# Reshaping a nanobody against a Shewanella rhodanese-like protein

An arginine on a helix marks this site, with greasy side chains to one side and acidic ones to the other. It belongs to the target, a rhodanese-like domain-containing protein from Shewanella, and the binder is a nanobody.

Target sequence: MQTMPAVEVELASKAQCREWVCQKCQILDVRGEAEFAADHYPGALNIPLDRLADWARQQNCKAPLVLYCGKGIRAQMGINQLRDLGFTQLANGGSLAQLKETLG

Starting nanobody: QVQLVESGGGLVQAGGSLRLSCVVSGSTFSNTLYGWYRQAPGKQRELVAAIFSGDTTFYVDSVKGRFTISKDNAKKTVYLQMNSLKPEDTADYFCNLDSEDDPDLDVWGQGTQVTVSS

Predicted complex (target, then binder):
């Protein structure tokens, strides 16, 4: 098991994450393709962080999005970029493991 | 294999500055997350700052405006410039590398101690 240092990012509450998934929010894995291929949350789209802004320009900025990555850090970076692009319903799901625990 | 070696720690008075360096050796990848973490005695190691792909940064609230993370690709070195240091910044500081291209690659350095006296 990997060392689990504290990463203090703005995680959505467990209740908020579960409600948004039930309401057909889009789950984005912002990790690289190799990380995604190894394991990912079922039904997630893989939009690596360096391509996230281009992908987002084709999307409805009011759609609810949950982002996750390996530690929650890239997810928070992505959320900050999306806020700058006008997205208003964003949640940081943390790591893949945290997201599975929250939604499972 | 990838190795990280931190340096630049030391004893400094409150209000002072230090620049930490993390030298990366071995194969490197273009889409890499570098992080500086710190661990105070009796506490859990915690993220301080991160840089992705050379210019995307993140800082925890307690260090925003005081610390700057940066990368010099030519020197394969990640820096943490720490200004306006406070006693609560006293900790062992660790560099971490996490690569998008190798999901098994999660590398830590040995750490460098920063002590801030009042």
């Amino acid at each position: 098991m990997q060392t689990m240092p504290a990463v203090e990012v703005e995680l959505a509450s467990k209740a908020q994450c579960r409600e948004w998934v039930c309401q057909k929010c889009q789950i984005l894995d912002v990790r690289g393709e190799a990380e995604f291929a190894a394991d990912h949350y079922p039904g997630a789209l893989n939009i690596p962080l360096d391509r996230l802004a281009d992908w987002a320009r084709q999307q409805n900025c009011k759609a609810p999005l949950v982002l996750y990555c390996g530690k929650g850090i890239r997810a928070q970076m992505g959320i900050n970029q999306l806020r700058d692009l006008g997205f208003t319903q964003l949640a940081n799901g943390g790591s893949l493991a945290q997201l599975k625990e929250t939604l499972g | 294999q990838v190795q990280l070696v931190e340096s630049g720690g030391g004893l400094v008075q409150a209000g002072g500055s230090l620049r930490l360096s993390c030298v990366v050796s071995g194969s490197t990848f273009s889409n890499t997350l570098y992080g500086w973490y710190r661990q105070a005695p009796g506490k859990q190691r915690e993220l301080v700052a991160a840089i992705f792909s050379g210019d995307t940064t993140f800082y925890v609230d307690s260090v925003k405006g005081r610390f700057t993370i940066s990368k010099d690709n030519a020197k394969k070195t990640v820096y943490l410039q720490m200004n306006s240091l406070k006693p609560e910044d006293t900790a062992d500081y660790f560099c971490n590398l996490d690569s998008e291209d190798d999901p098994d690659l999660d590398v830590w350095g040995q750490g460098t101690q920063v002590t801030v006296s009042s």

Numbering runs sequentially along each chain and follows no antibody scheme. Every structure and outcome here is a computed prediction, untested at the bench.

That arginine is target R74. At the start, binder L33, F52 and F58 cover a patch formed by it and neighbors such as L49, I73 and M77. Acidic CDR3 residues meet target K71 and R74, while the framework lies along the target's N-terminal loop. Each variant is made from the best design so far, the incumbent, and compared with it.

## 1. F52I

Binder F52, in CDR2, rests against target L49, R74 and M77. The model says F52I greatly weakens the interface. No reliable pose emerges, but a smaller, branched side chain probably cannot cover what the ring does.

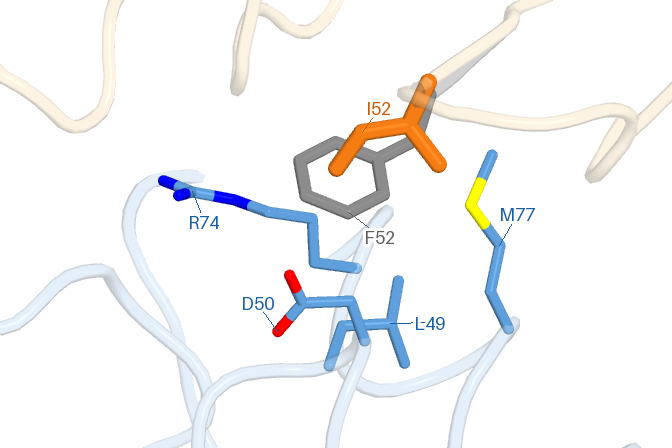
F52I near target L49, D50, R74 and M77, with the old side chain gray, the new one orange and target residues blue. Dashes in these pictures mark polar contacts in a single prediction; the description keeps to bonds found in a majority of the models.

## 2. E100H

Binder E100, in CDR3, forms a salt bridge with target R74 and a hydrogen bond to the G32 backbone, but sits near the like-charged E35. At a quick pass, E100H seems neutral for predicted binding and is not kept. Histidine hydrogen-bonds to both partners and touches target R31. Relief from repulsion may offset the lost salt bridge.

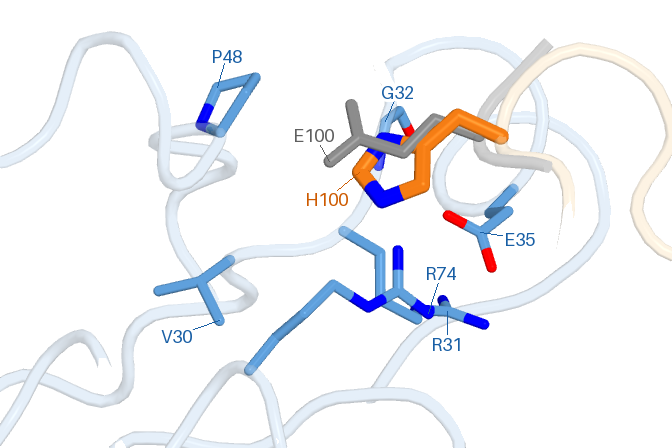
E100H beside target R31, G32, E35 and R74.

## 3. F52E

This edit puts an acid in place of the binder ring that covers target L49, R74 and M77. Predicted binding, given F52E, drops sharply. The model finds no convincing pose, and any attraction to target R74 presumably fails to repay burying a charge among hydrophobic groups.

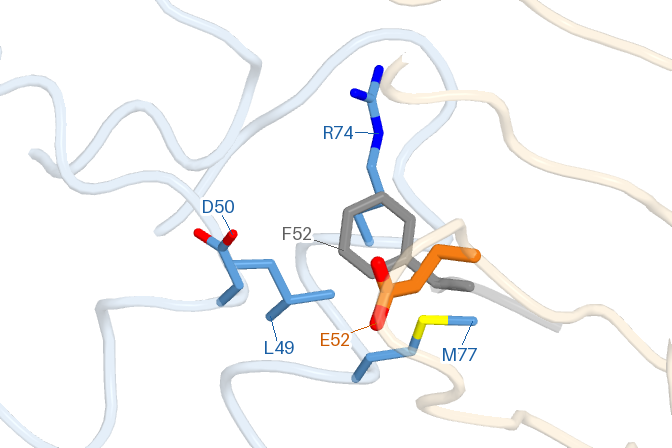
F52E with target L49, D50, R74 and M77.

## 4. T56L and E100S

Binder T56, in CDR2, touches target M77, while binder E100 pairs with target R74 close to E35. The model says T56L with E100S strengthens the interface, and this variant becomes the incumbent.

The leucine reaches target L49, and the serine hydrogen-bonds to R74 without bringing a charge near E35. Binder L33 also gains contact with target M77. Better packing and less repulsion are both plausible, but neither edit can be credited alone.

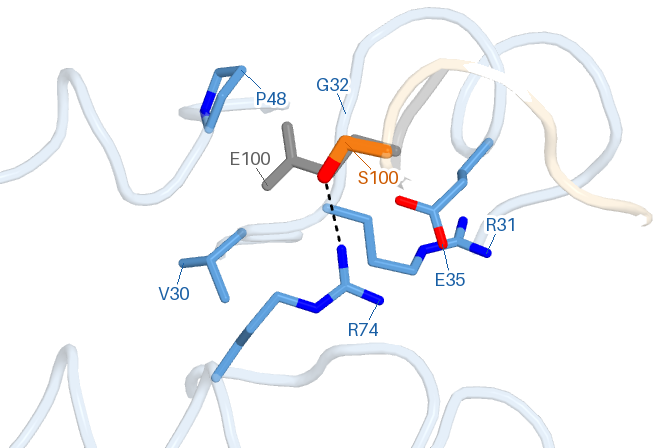
E100S among target G32, E35 and R74.

## 5. F58L and S100T

Binder F58, in CDR2, lies against target V9, Q76 and M77, and binder S100 hydrogen-bonds to target R74. On a quick look, F58L with S100T seems to leave predicted binding unchanged, so the incumbent stays.

Leucine trades target V9 for I73, and threonine leans on target E35 and R74 without the hydrogen bond. Binder Y37 and Q44 lose contacts with the N-terminal loop. Both edits may be tolerated, or their effects may cancel.

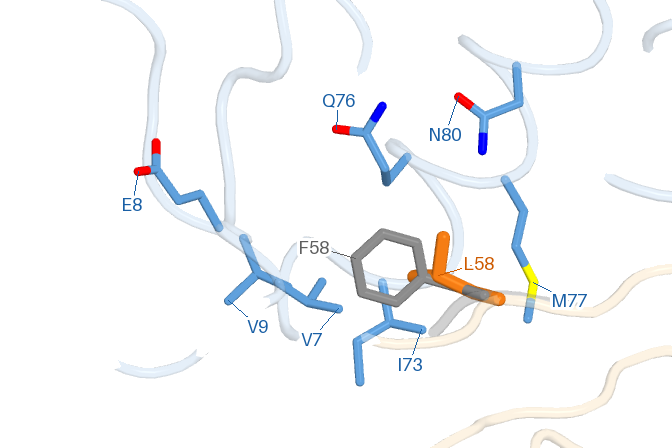
F58L near target V9, I73, Q76 and M77.

## 6. F52R and T57L

Binder F52 now touches target D50 as well as L49, R74 and M77, whereas its CDR2 neighbor T57 only grazes target M77. Modelled binding, given F52R and T57L, falls steeply, and no dependable pose remains. The earlier edits at position 52 make loss of the ring the likely cause, though T57L may contribute.

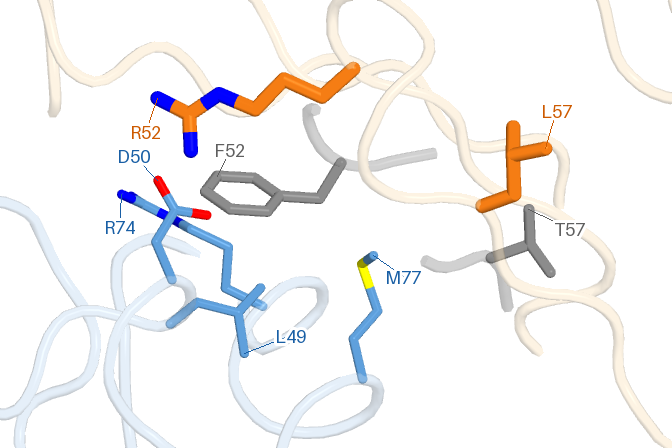
F52R and T57L with target L49, D50, R74 and M77.

## 7. S100F

Binder S100 offers a small hydroxyl to target R74. The model says S100F severely weakens the interface. The ring presses against target E35 and R74, and the hydrogen bond is gone. Since histidine is tolerated here, the likely trouble is bulk with no polar group to satisfy charged neighbors.

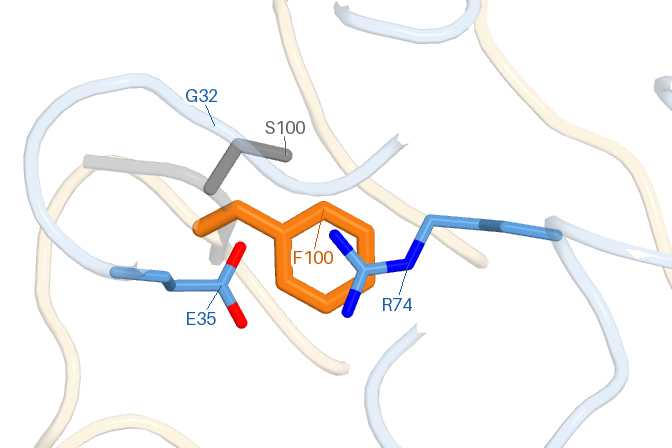
S100F beside target G32, E35 and R74.

## 8. N31R

Binder N31, in CDR1, scarcely reaches target D50. A quick pass suggests N31R helps predicted binding, and the edit joins the incumbent. Arginine forms salt bridges with target E33 and D50. Its reach and charge appear to suit this acidic edge well enough to outweigh the nearby positive charge of target R51.

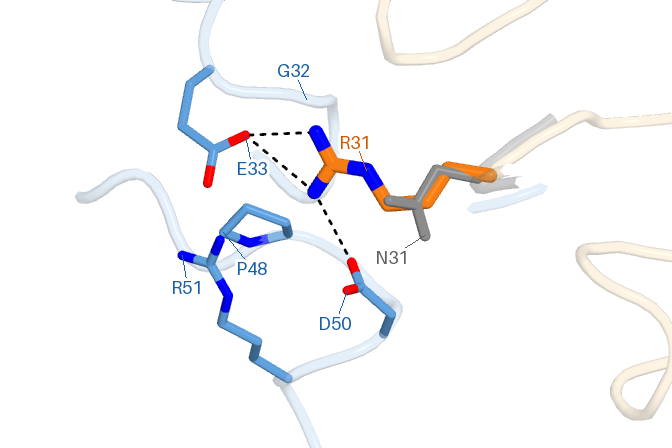
N31R among target E33, D50 and R51.

## 9. L33W and T57I

Binder L33, in CDR1, nestles against target I73, R74 and M77, while binder T57 just brushes M77. Expected binding, given L33W and T57I, drops heavily. The model cannot place this variant with confidence. Tryptophan may be too large to fit against the helix, but the pairing leaves the cause open.

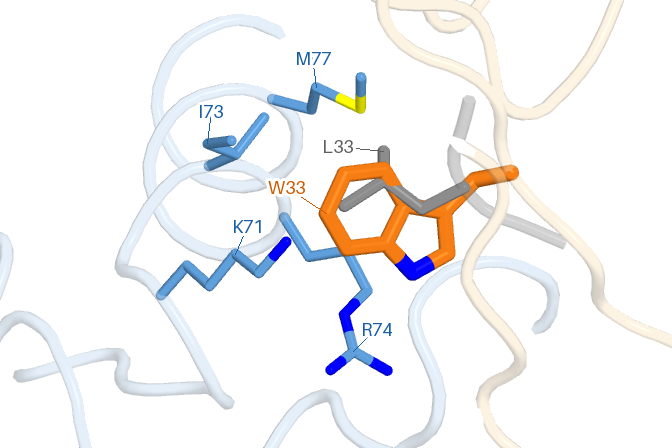
L33W near target K71, I73, R74 and M77.

## 10. L33K

Here lysine replaces the binder leucine that meets target I73, R74 and M77. The model says L33K weakens the interface drastically, leaving no trustworthy pose. A positive charge is probably costly on a hydrophobic surface flanked by target K71 and R74.

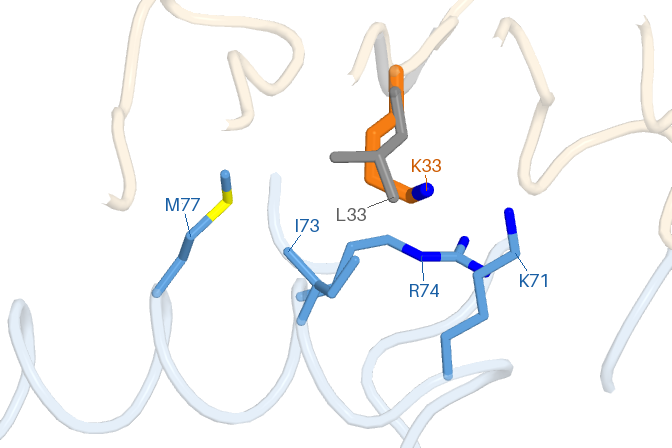
L33K, laid onto the earlier design's pose, with target K71, I73, R74 and M77.

## 11. R31N and S100E

These edits restore starting residues where binder R31 pairs with target E33 and D50 and binder S100 bonds to target R74. At first pass, R31N with S100E seems to hurt predicted binding, so neither is kept.

Glutamate regains its salt bridge to target R74, along with its closeness to E35, and asparagine hardly touches target D50. Variant 8 suggests that losing the arginine explains at least part of the decline.

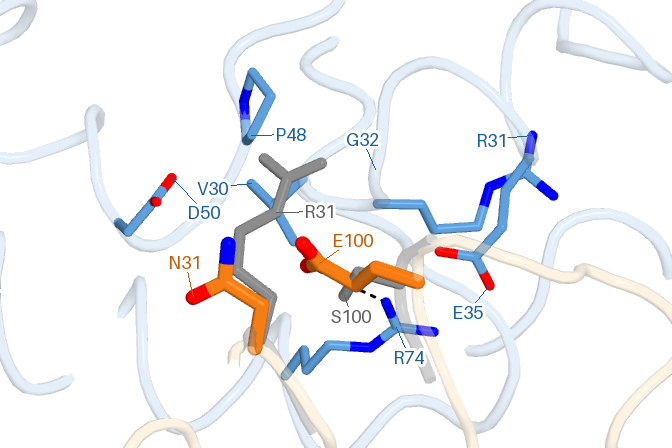
S100E and R31N with target G32, E35, D50 and R74.

## 12. F58H

Binder F58 meets target V9, Q76 and M77 through packing alone. Computed binding, given F58H, rises, and this variant takes over as incumbent.

Histidine stays against target V9 and M77 and adds a hydrogen bond to the E8 backbone. Binder V60 and D61 also engage target E8, although D61 brings a like charge close. A polar ring seems well suited to this border between helix and loop.

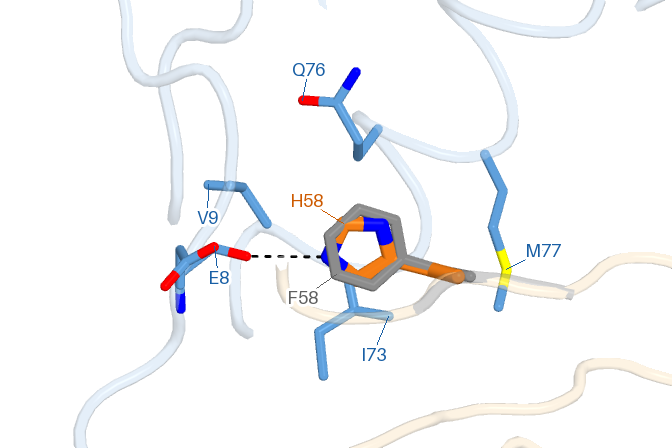
F58H beside target E8, V9, Q76 and M77.

## 13. F52L

Leucine replaces the binder ring spanning target L49, R74 and M77. The model says F52L weakens the interface, and the incumbent stands. Of those partners, leucine keeps only L49. The loss is milder than with isoleucine, though in a different background, and it again suggests that hydrophobicity cannot replace the ring's breadth.

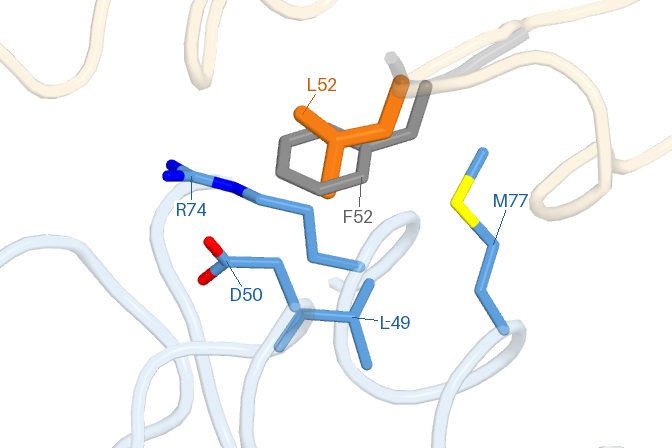
F52L near target L49, D50, R74 and M77.

## 14. L56A

In the incumbent, binder L56 touches target L49, M77 and Q81. A quick check finds L56A about neutral for predicted binding, and leucine stays. Alanine retains only target M77, so the longer side chain's extra contacts appear to add little.

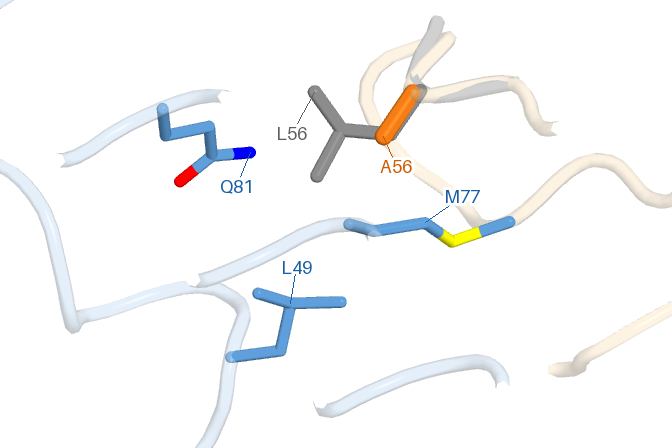
L56A with target L49, M77 and Q81.

## 15. R31M and L33I

Binder R31 bridges target E33 and D50, and binder L33 sits against target I73, R74 and M77. Predicted binding, given R31M and L33I, drops a long way.

Methionine touches target D50 but cannot form salt bridges, while isoleucine keeps target R74 and loses I73 and M77. Charge pairing and packing suffer together, so their shares of the loss are unknown.

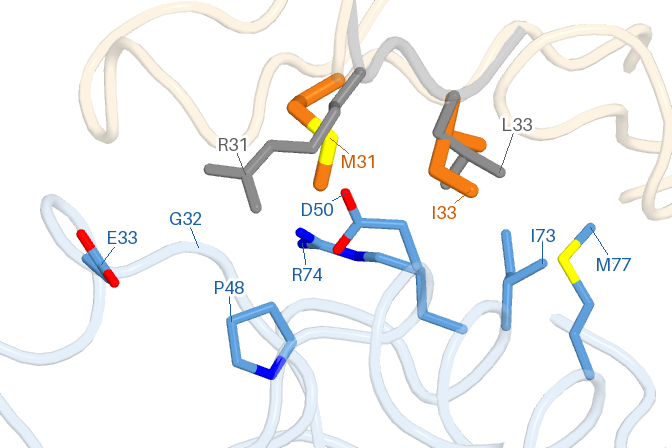
R31M and L33I among target E33, D50, I73, R74 and M77.

## 16. L56F and D98T

Binder L56 contacts target L49, M77 and Q81, and binder D98, in CDR3, forms a salt bridge with target K71. The model says L56F with D98T leaves the interface about as strong, and neither edit is adopted.

Phenylalanine keeps the same partners, threonine nearly loses touch with target K71, and binder L33 slips off target R74 and M77. The larger ring might compensate, but the contacts do not explain the level result.

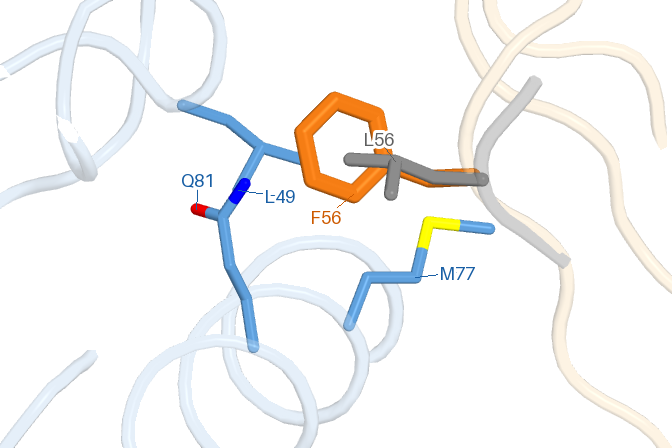
L56F beside target L49, M77 and Q81.

## 17. D98Y

Binder D98 shares target K71 with binder N96 and D106. On a quick pass, D98Y seems to hurt modelled binding and is set aside. Tyrosine hydrogen-bonds to target E35 and lies against K71 and R74, but the salt bridge is gone. Because variant 16 loses that bridge with no net cost, the ring's bulk may matter too.

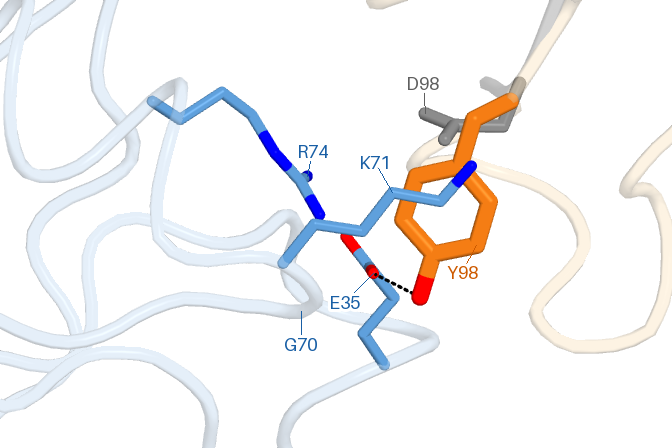
D98Y near target E35, K71 and R74.

## The resulting design

The best design is variant 12, which carries N31R, T56L, F58H and E100S. It is predicted to bind far better than the start, with a confidently modelled interface.

Final nanobody: QVQLVESGGGLVQAGGSLRLSCVVSGSTFSRTLYGWYRQAPGKQRELVAAIFSGDLTHYVDSVKGRFTISKDNAKKTVYLQMNSLKPEDTADYFCNLDSSDDPDLDVWGQGTQVTVSS

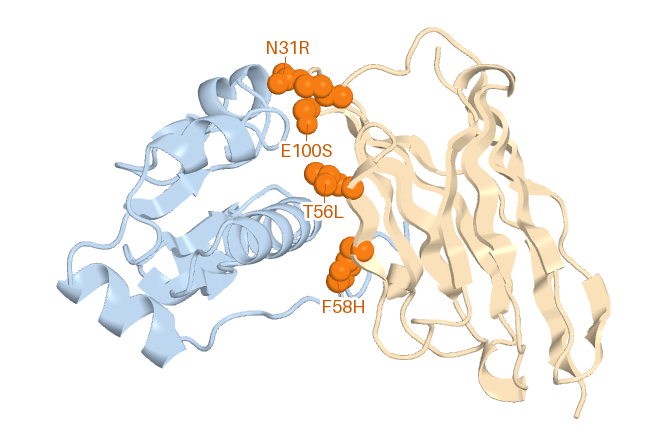
The whole final complex, with the target pale blue, the binder pale orange and the side chains that differ from the start as orange spheres.

## What this target wants from a binder

The predictions favor a closely fitted hydrophobic center, with binder F52 and L33 covering target L49, I73, R74 and M77. Every variant that alters either residue fares worse, so charges and changes of shape are best avoided there.

Around that center, they favor matched polar groups: arginine at binder position 31 for target E33 and D50, and histidine at binder position 58 for the target E8 backbone. Binder position 100 accepts several polar side chains facing target R74, with serine in the best design, but disfavors phenylalanine. Binder position 56 is permissive, accepting alanine as well as leucine.

The favored design also keeps binder N96, D98 and D106 around target K71, where tyrosine at 98 is a poor substitute. Its framework, unedited throughout, holds the target's N-terminal loop, with binder R45 and L47 bonded backbone to backbone with target A6.